The nanobody covers a surface formed by two helices, a short strand and the adjoining loops of a DUF547 domain-containing protein from Bacteroidota. This surface mixes hydrophobic side chains, charged residues and exposed backbone. Every structure, contact and outcome described here comes from computational prediction, and none has been measured.

Target sequence: MENLNSLLSLSGKLLLNVKMNLDTKAEELKLKNIDLIQLNNELNTDEAKKTFWINIYNAYYQILANRLKLQRKNIFTQKEIIIAKSHFSLDDIEHGILRNCSLKWGFGYFPNPFCSLLIRNLTVQKIDFRIHFALNCGAKSCPPIAFYTLEKLDKQLDEATYSFILSETTIDMNNKTISTSKLLHWYRGDFGDTKGIKETLKKVLELDITTYKLCFNNYSWETHLENYA

Starting nanobody: QGQLVESGGGLVQPGGSLRLSCADAGDGFSRKIMAWYRQAPGKERELVARIYRQLSTVYADFVKGRFTISRDNAKSTLYLQMNSLKPEDTAMYYCARTELELERFERKDYWGQGTRVTVSA

Predicted complex (target, then binder):
Amino acid sequence: MENLNSLLSLSGKLLLNVKMNLDTKAEELKLKNIDLIQLNNELNTDEAKKTFWINIYNAYYQILANRLKLQRKNIFTQKEIIIAKSHFSLDDIEHGILRNCSLKWGFGYFPNPFCSLLIRNLTVQKIDFRIHFALNCGAKSCPPIAFYTLEKLDKQLDEATYSFILSETTIDMNNKTISTSKLLHWYRGDFGDTKGIKETLKKVLELDITTYKLCFNNYSWETHLENYA
Amino acid sequence: QGQLVESGGGLVQPGGSLRLSCADAGDGFSRKIMAWYRQAPGKERELVARIYRQLSTVYADFVKGRFTISRDNAKSTLYLQMNSLKPEDTAMYYCARTELELERFERKDYWGQGTRVTVSA
């Protein structure tokens, strides 16, 4: 199939150029000027949407932090990302597109009733909780940045999930407690609540922690840019 | 790939100590879940101890503080320090490495050849 996923390749190239401290303006201009019909046609599956928008999120966080000097309080909400002549914020990408128009502050339980028609047309049909381990928000406790491709997406999301949980999770057999990242707490609904969180931890750790008390680590918002996997 | 090679087994009297080693020639040792298993004659293979990337450890109930699992990431080597050995600890001891085989959440364990531990009265 000729030119299949040309937008996916562009998203990966943008992120690569960001990683290598190369000029990104050509890729940004291409993204700005793509046709909205082309965007919808090429990103017509949840897998394509996840591949593209995860790479875009991770690239533009670095661009906004480094080139535009946006501070943490503004970086998620400023609509400085221009794709298909439309303006997006990082929050639009994460909560609108990758989380099926969910509220940012609802612990994963609530839809956003004010999601725009543009976002509703671009959003995934089903939340994949693994995306939380793929998005880098520039903080020390955030997941590292990987380069996603359509053919490897499922493997890469699993690897991101396993790697992050293994890095952030501490087991105390004596006190029967298990402590993990606050990411799982903030998006509890996406993980299937406490039961779903424990099932994910059980699978990753190969340990039956069903009876363990679930605790969450302190989260460091210390700036930690360029945290590539 | 890389083969797991156990060493350090042998014959010891009750109350004695042994230190088992497992060299892993593969890449990425520090990122992997490593474990020791044992299999006594006529019994099924059972977990002895497991160590995670963040150095959390899990021990079988029968260990009761007598064994310590550790890893040296610089040498890509897994260890099992075995103290206060009992005759019932007699078994073939195996090093295991868990790798993620990513089609449909599969895991694959890789095993060494084992090292024999005999605790004789």

Residues are numbered sequentially along each chain, not by an antibody scheme. At the start, the binder's CDR2 lies against target Leu166, Ile171, Met173, Leu205 and Leu207, while its CDR3 reaches across target Tyr162 and Glu206. Each candidate is one swap in the best design so far.

V58Y has a negative predicted effect. Binder Val58, in CDR2, rests against target Met173 and Leu207, and with tyrosine there the complex cannot be placed reliably. The aromatic ring is probably too large for the space.

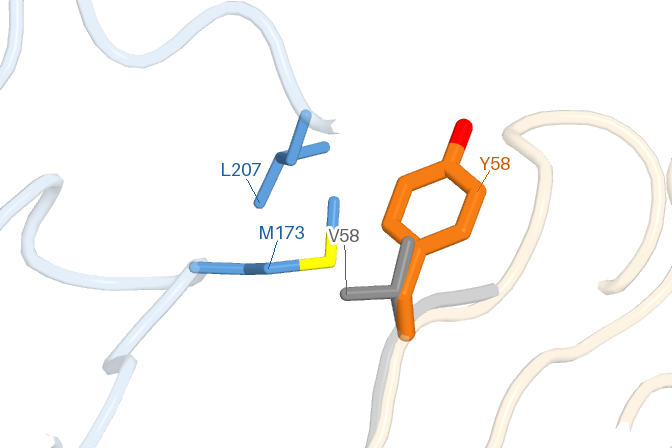
V58Y laid onto the earlier design's pose beside target Met173 and Leu207, with the old side chain gray, the new one orange and target residues blue. Each close-up shows one of several predicted models, with close polar atoms joined by dashes; a bond that most other predictions lack is treated as absent in the text.

V58R is disfavored by the calculation. The valine's contacts with target Met173 and Leu207 give way to an uncertain binding mode. A long, charged side chain seems a poor partner for these nonpolar residues, and Val58 stays.

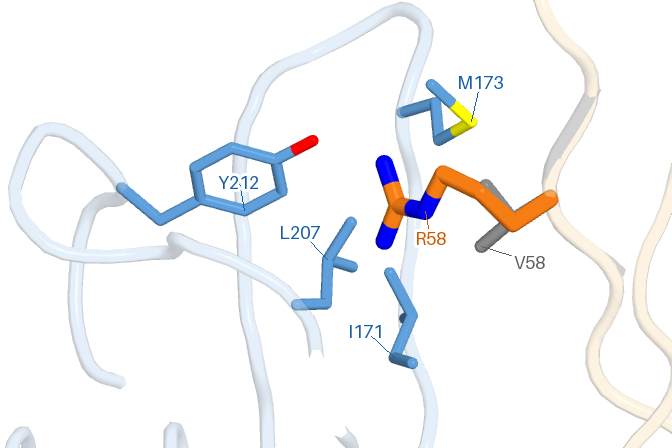
V58R laid onto the earlier design's pose, with target Ile171, Met173, Leu207 and Tyr212.

Q54S brings a predicted gain and is carried forward. Binder Gln54, in CDR2, lies against target Ser167 and hydrogen-bonds to its backbone, whereas serine bonds to the backbone of target Thr169. Binder Arg53 takes up contact with Ser167, and binder Asp109 no longer sits near the like charge of target Glu206. The shorter side chain may let the loop settle more closely.

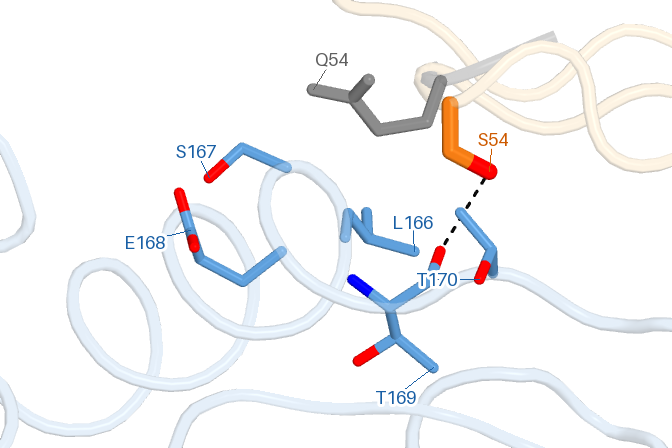
Q54S with target residues Leu166 through Thr170.

S56D is predicted to be severely damaging. Binder Ser56, also in CDR2, touches target Ile171 and hydrogen-bonds to its backbone; the aspartate candidate has no dependable docking arrangement. Burying a carboxylate against this strand is likely to be costly.

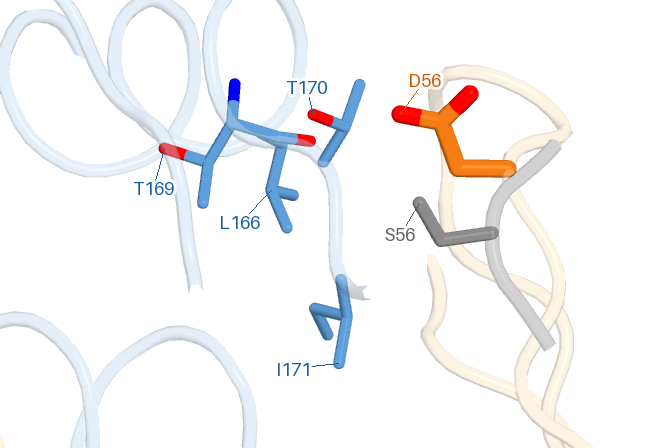
S56D with target Leu166, Thr169, Thr170 and Ile171.

T57K is predicted to be tolerated, without benefit, and is not kept. Threonine and lysine at this CDR2 position both only graze target Met173, which may explain the indifference. An added hydrogen bond from binder Arg107 to the backbone of target Lys203 brings no evident advantage.

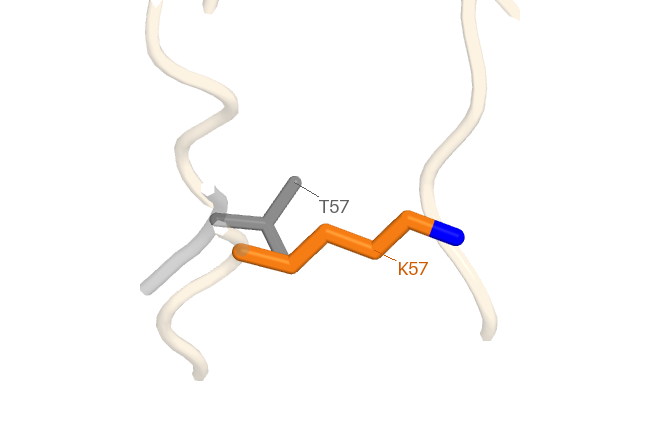
T57K, with no target residue near enough to be drawn.

The E103Y candidate is expected to be a weaker binder. Binder Glu103, in CDR3, sits near the like charge of target Asp154 and hydrogen-bonds through its backbone to target Asp158. Tyrosine would remove the repulsion, yet the modelled complex becomes uncertain. The contacts do not explain why.

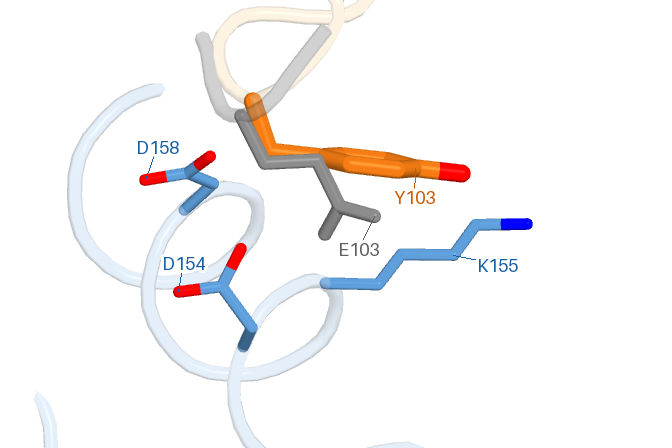
E103Y with target Asp154, Lys155 and Asp158.

For L102V the predicted effect is neutral, so leucine remains. In the best design so far, binder Leu102 of CDR3 contacts target Asp158, Thr161 and Tyr162, while valine merely brushes target Glu159. Binder Phe105 gains contact with target Lys155 and Glu159, and binder Arg107 bonds to the backbone of target Lys203, perhaps offsetting the lost packing.

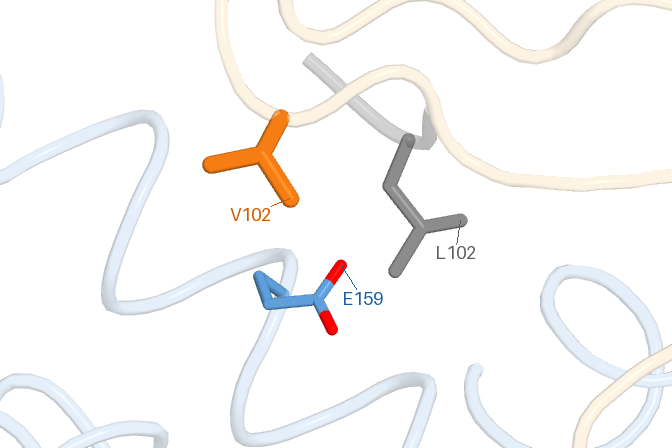
L102V beside target Glu159, with the old binder laid onto the new pose.

R53P is favored by the calculation and joins Q54S. Binder Arg53, in CDR2, hydrogen-bonds to target Ser163 and lies against target Leu166 and Ser167. Proline keeps only the Leu166 contact, while binder Arg107 gains a bond to the backbone of target Lys203. Proline may help by restraining the loop in a suitable shape, since its own contacts do not account for the gain.

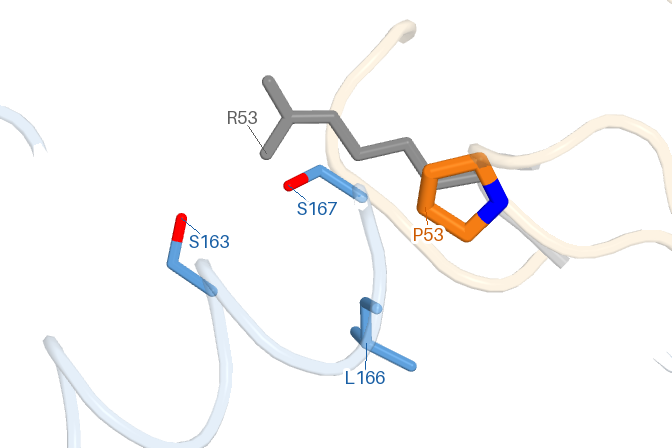
R53P with target Ser163, Leu166 and Ser167.

V58D gives a large predicted loss. Where binder Val58 meets target Met173 and Leu207, aspartate leaves no trustworthy model of the complex. Aspartate is close to valine in size, so bulk cannot be the only constraint. Together with tyrosine and arginine, it suggests that the site needs a side chain both compact and nonpolar.

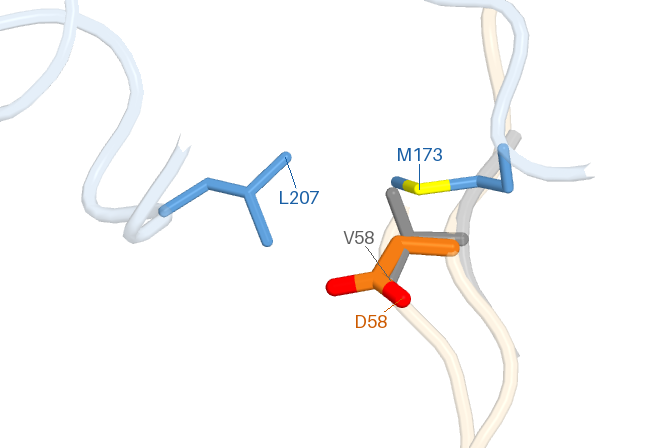
V58D with target Met173 and Leu207.

Y52W is strongly disfavored by the calculation. Binder Tyr52, in CDR2, sits against target Ile171 and Leu205 and hydrogen-bonds to the Leu205 backbone. Tryptophan retains these interactions and reaches target Leu207, while binder Ile33 also meets Leu205. The contacts do not explain the loss, although the larger ring may fit only with strain.

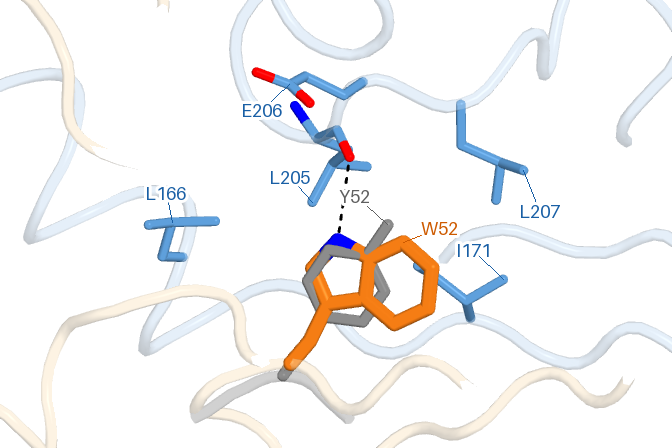
Y52W with target Leu166, Ile171, Leu205, Glu206 and Leu207.

With S56L, the nanobody is expected to be a much weaker binder. Leucine lacks the hydroxyl with which binder Ser56 bonds to the backbone of target Ile171, and the calculation cannot settle on a binding mode. Since charged and hydrophobic replacements both fare badly, this position probably needs a small hydrogen-bonding group.

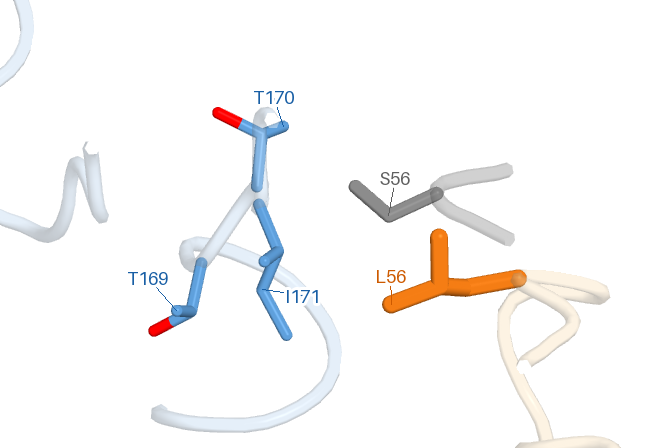
S56L with target Thr169, Thr170 and Ile171.

T98S leaves the prediction essentially unchanged and is not retained. Binder Thr98, in CDR3, makes only marginal contact with target Tyr162 and Glu206. Serine hydrogen-bonds to Glu206, binder Leu100 gains contact with target Glu159, and binder Phe105 with target Asp154 and Lys155. The new bond may do little more than replace one made with water.

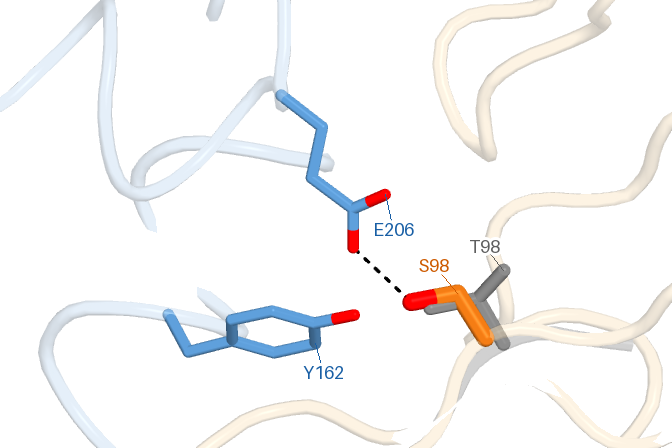
T98S with target Tyr162 and Glu206.

L102S is predicted to be advantageous and enters the best design so far. Binder Leu102 at this stage lies against target Lys155, as does the serine that replaces it. The differences appear nearby: binder Leu100 meets target Glu159, the backbone of binder Arg104 bonds to target Asp158, and binder Phe105 meets target Val204. Given the neutral result with valine, a still smaller or more polar residue may be what helps CDR3 seat itself.

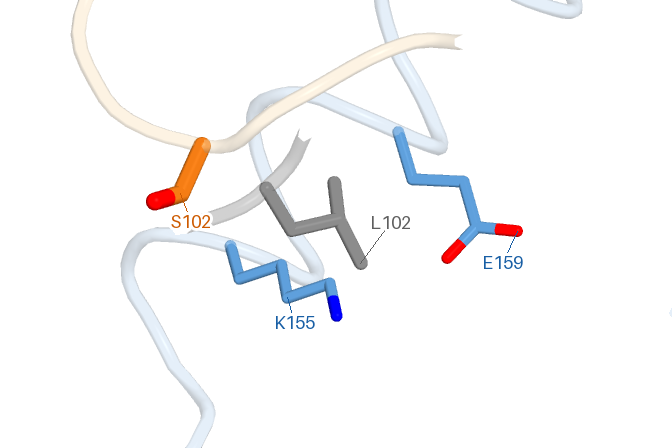
L102S with target Lys155 and Glu159.

R107Q has a positive predicted effect and is kept. Binder Arg107, in CDR3, forms a salt bridge with target Glu206, touches target Val204 and bonds to the backbone of target Lys203 and Val204. Glutamine gives up the salt bridge but preserves the backbone bonds and contact with Glu206, and it both touches and hydrogen-bonds to target Tyr162. Elsewhere, binder Tyr52 and the backbone of binder Ser54 engage target Leu166, and binder Ser102 trades contact with target Lys155 for a bond to target Asp158. The shorter amide apparently suits this space better than a positive charge does.

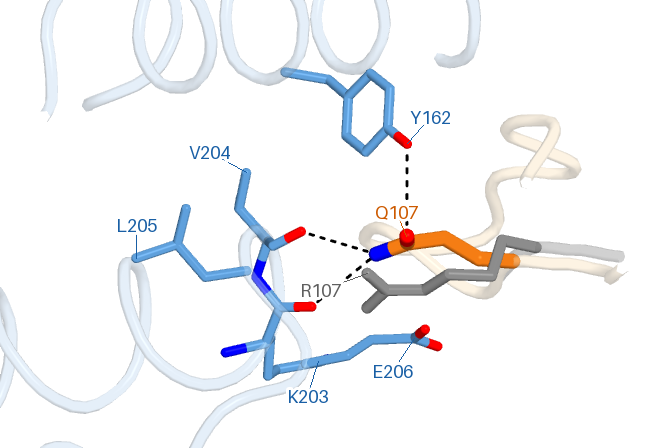
R107Q with target Tyr162 and Lys203 through Glu206.

Y52F results in a predicted loss. Without the hydroxyl of binder Tyr52, the ring still contacts target Ile171 and Leu205, but it loses the Leu205 backbone bond and contact with target Leu166. Binder Arg50 bonds to that backbone instead, while binder Ser102 parts from target Asp158 and binder Arg104 loses its salt bridge with target Asp154. Alongside the tryptophan result, this suggests that tyrosine's size and hydroxyl both matter.

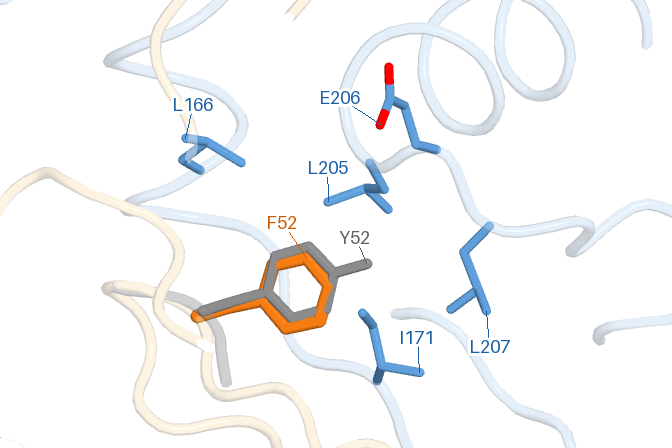
Y52F with target Leu166, Ile171, Leu205, Glu206 and Leu207.

Q107K is predicted to be damaging. Lysine forms a salt bridge with target Glu206, as binder Arg50 now does too, but it lacks the bonds from binder Gln107 to target Tyr162 and the Val204 backbone. Binder Ser102 also loses contact with target Asp158, and binder Arg104 its salt bridge with target Asp154. As with arginine, charge pairing here seems worth less than the amide's hydrogen bonds.

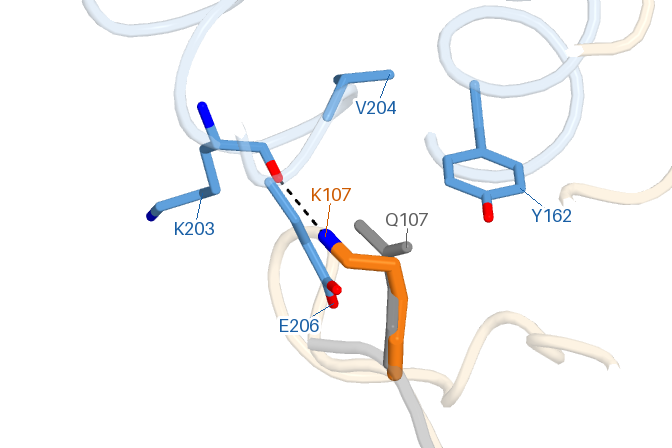
Q107K with target Tyr162, Lys203, Val204 and Glu206.

The best design overall is R53P/Q54S/L102S/R107Q. Its interface is modelled with confidence, and it is expected to be a much stronger binder than the starting nanobody.

Final nanobody: QGQLVESGGGLVQPGGSLRLSCADAGDGFSRKIMAWYRQAPGKERELVARIYPSLSTVYADFVKGRFTISRDNAKSTLYLQMNSLKPEDTAMYYCARTELESERFEQKDYWGQGTRVTVSA

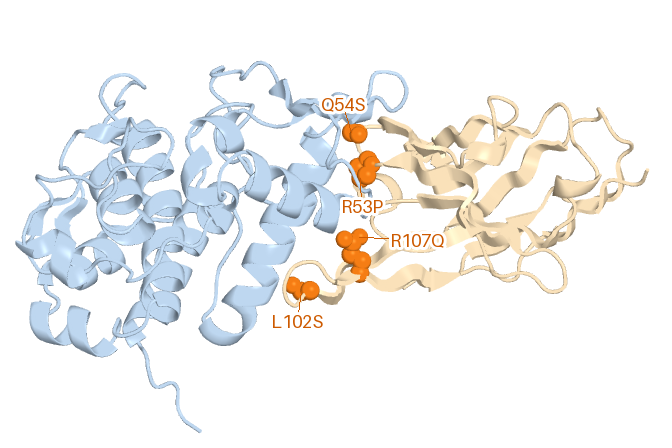
The whole final complex, with the target pale blue, the binder pale orange and the side chains that differ from the start as orange spheres.

Against this target, the predictions favor a binder that fits the hydrophobic patch closely and hydrogen-bonds to the backbone around it. In the binder's CDR2, that means tyrosine at 52 for target Ile171 and Leu205, proline at 53 against target Leu166, serines at 54 and 56 for the backbone of target Thr169 and Ile171, and a compact, nonpolar valine at 58 for target Met173 and Leu207.

In CDR3, they favor a small polar residue at 102 facing target Asp158, and a neutral amide at 107 linking target Tyr162 to the backbone of target Lys203 and Val204. Binder Leu100 and Phe105 supply packing against the helices, and binder Arg104 pairs with target Asp154 and Asp158, though no swap tests these positions.

The predictions disfavor bulk or charge at binder positions 56 and 58, a larger ring or a missing hydroxyl at 52, tyrosine at 103, and a positive charge at 107, even when it pairs with target Glu206.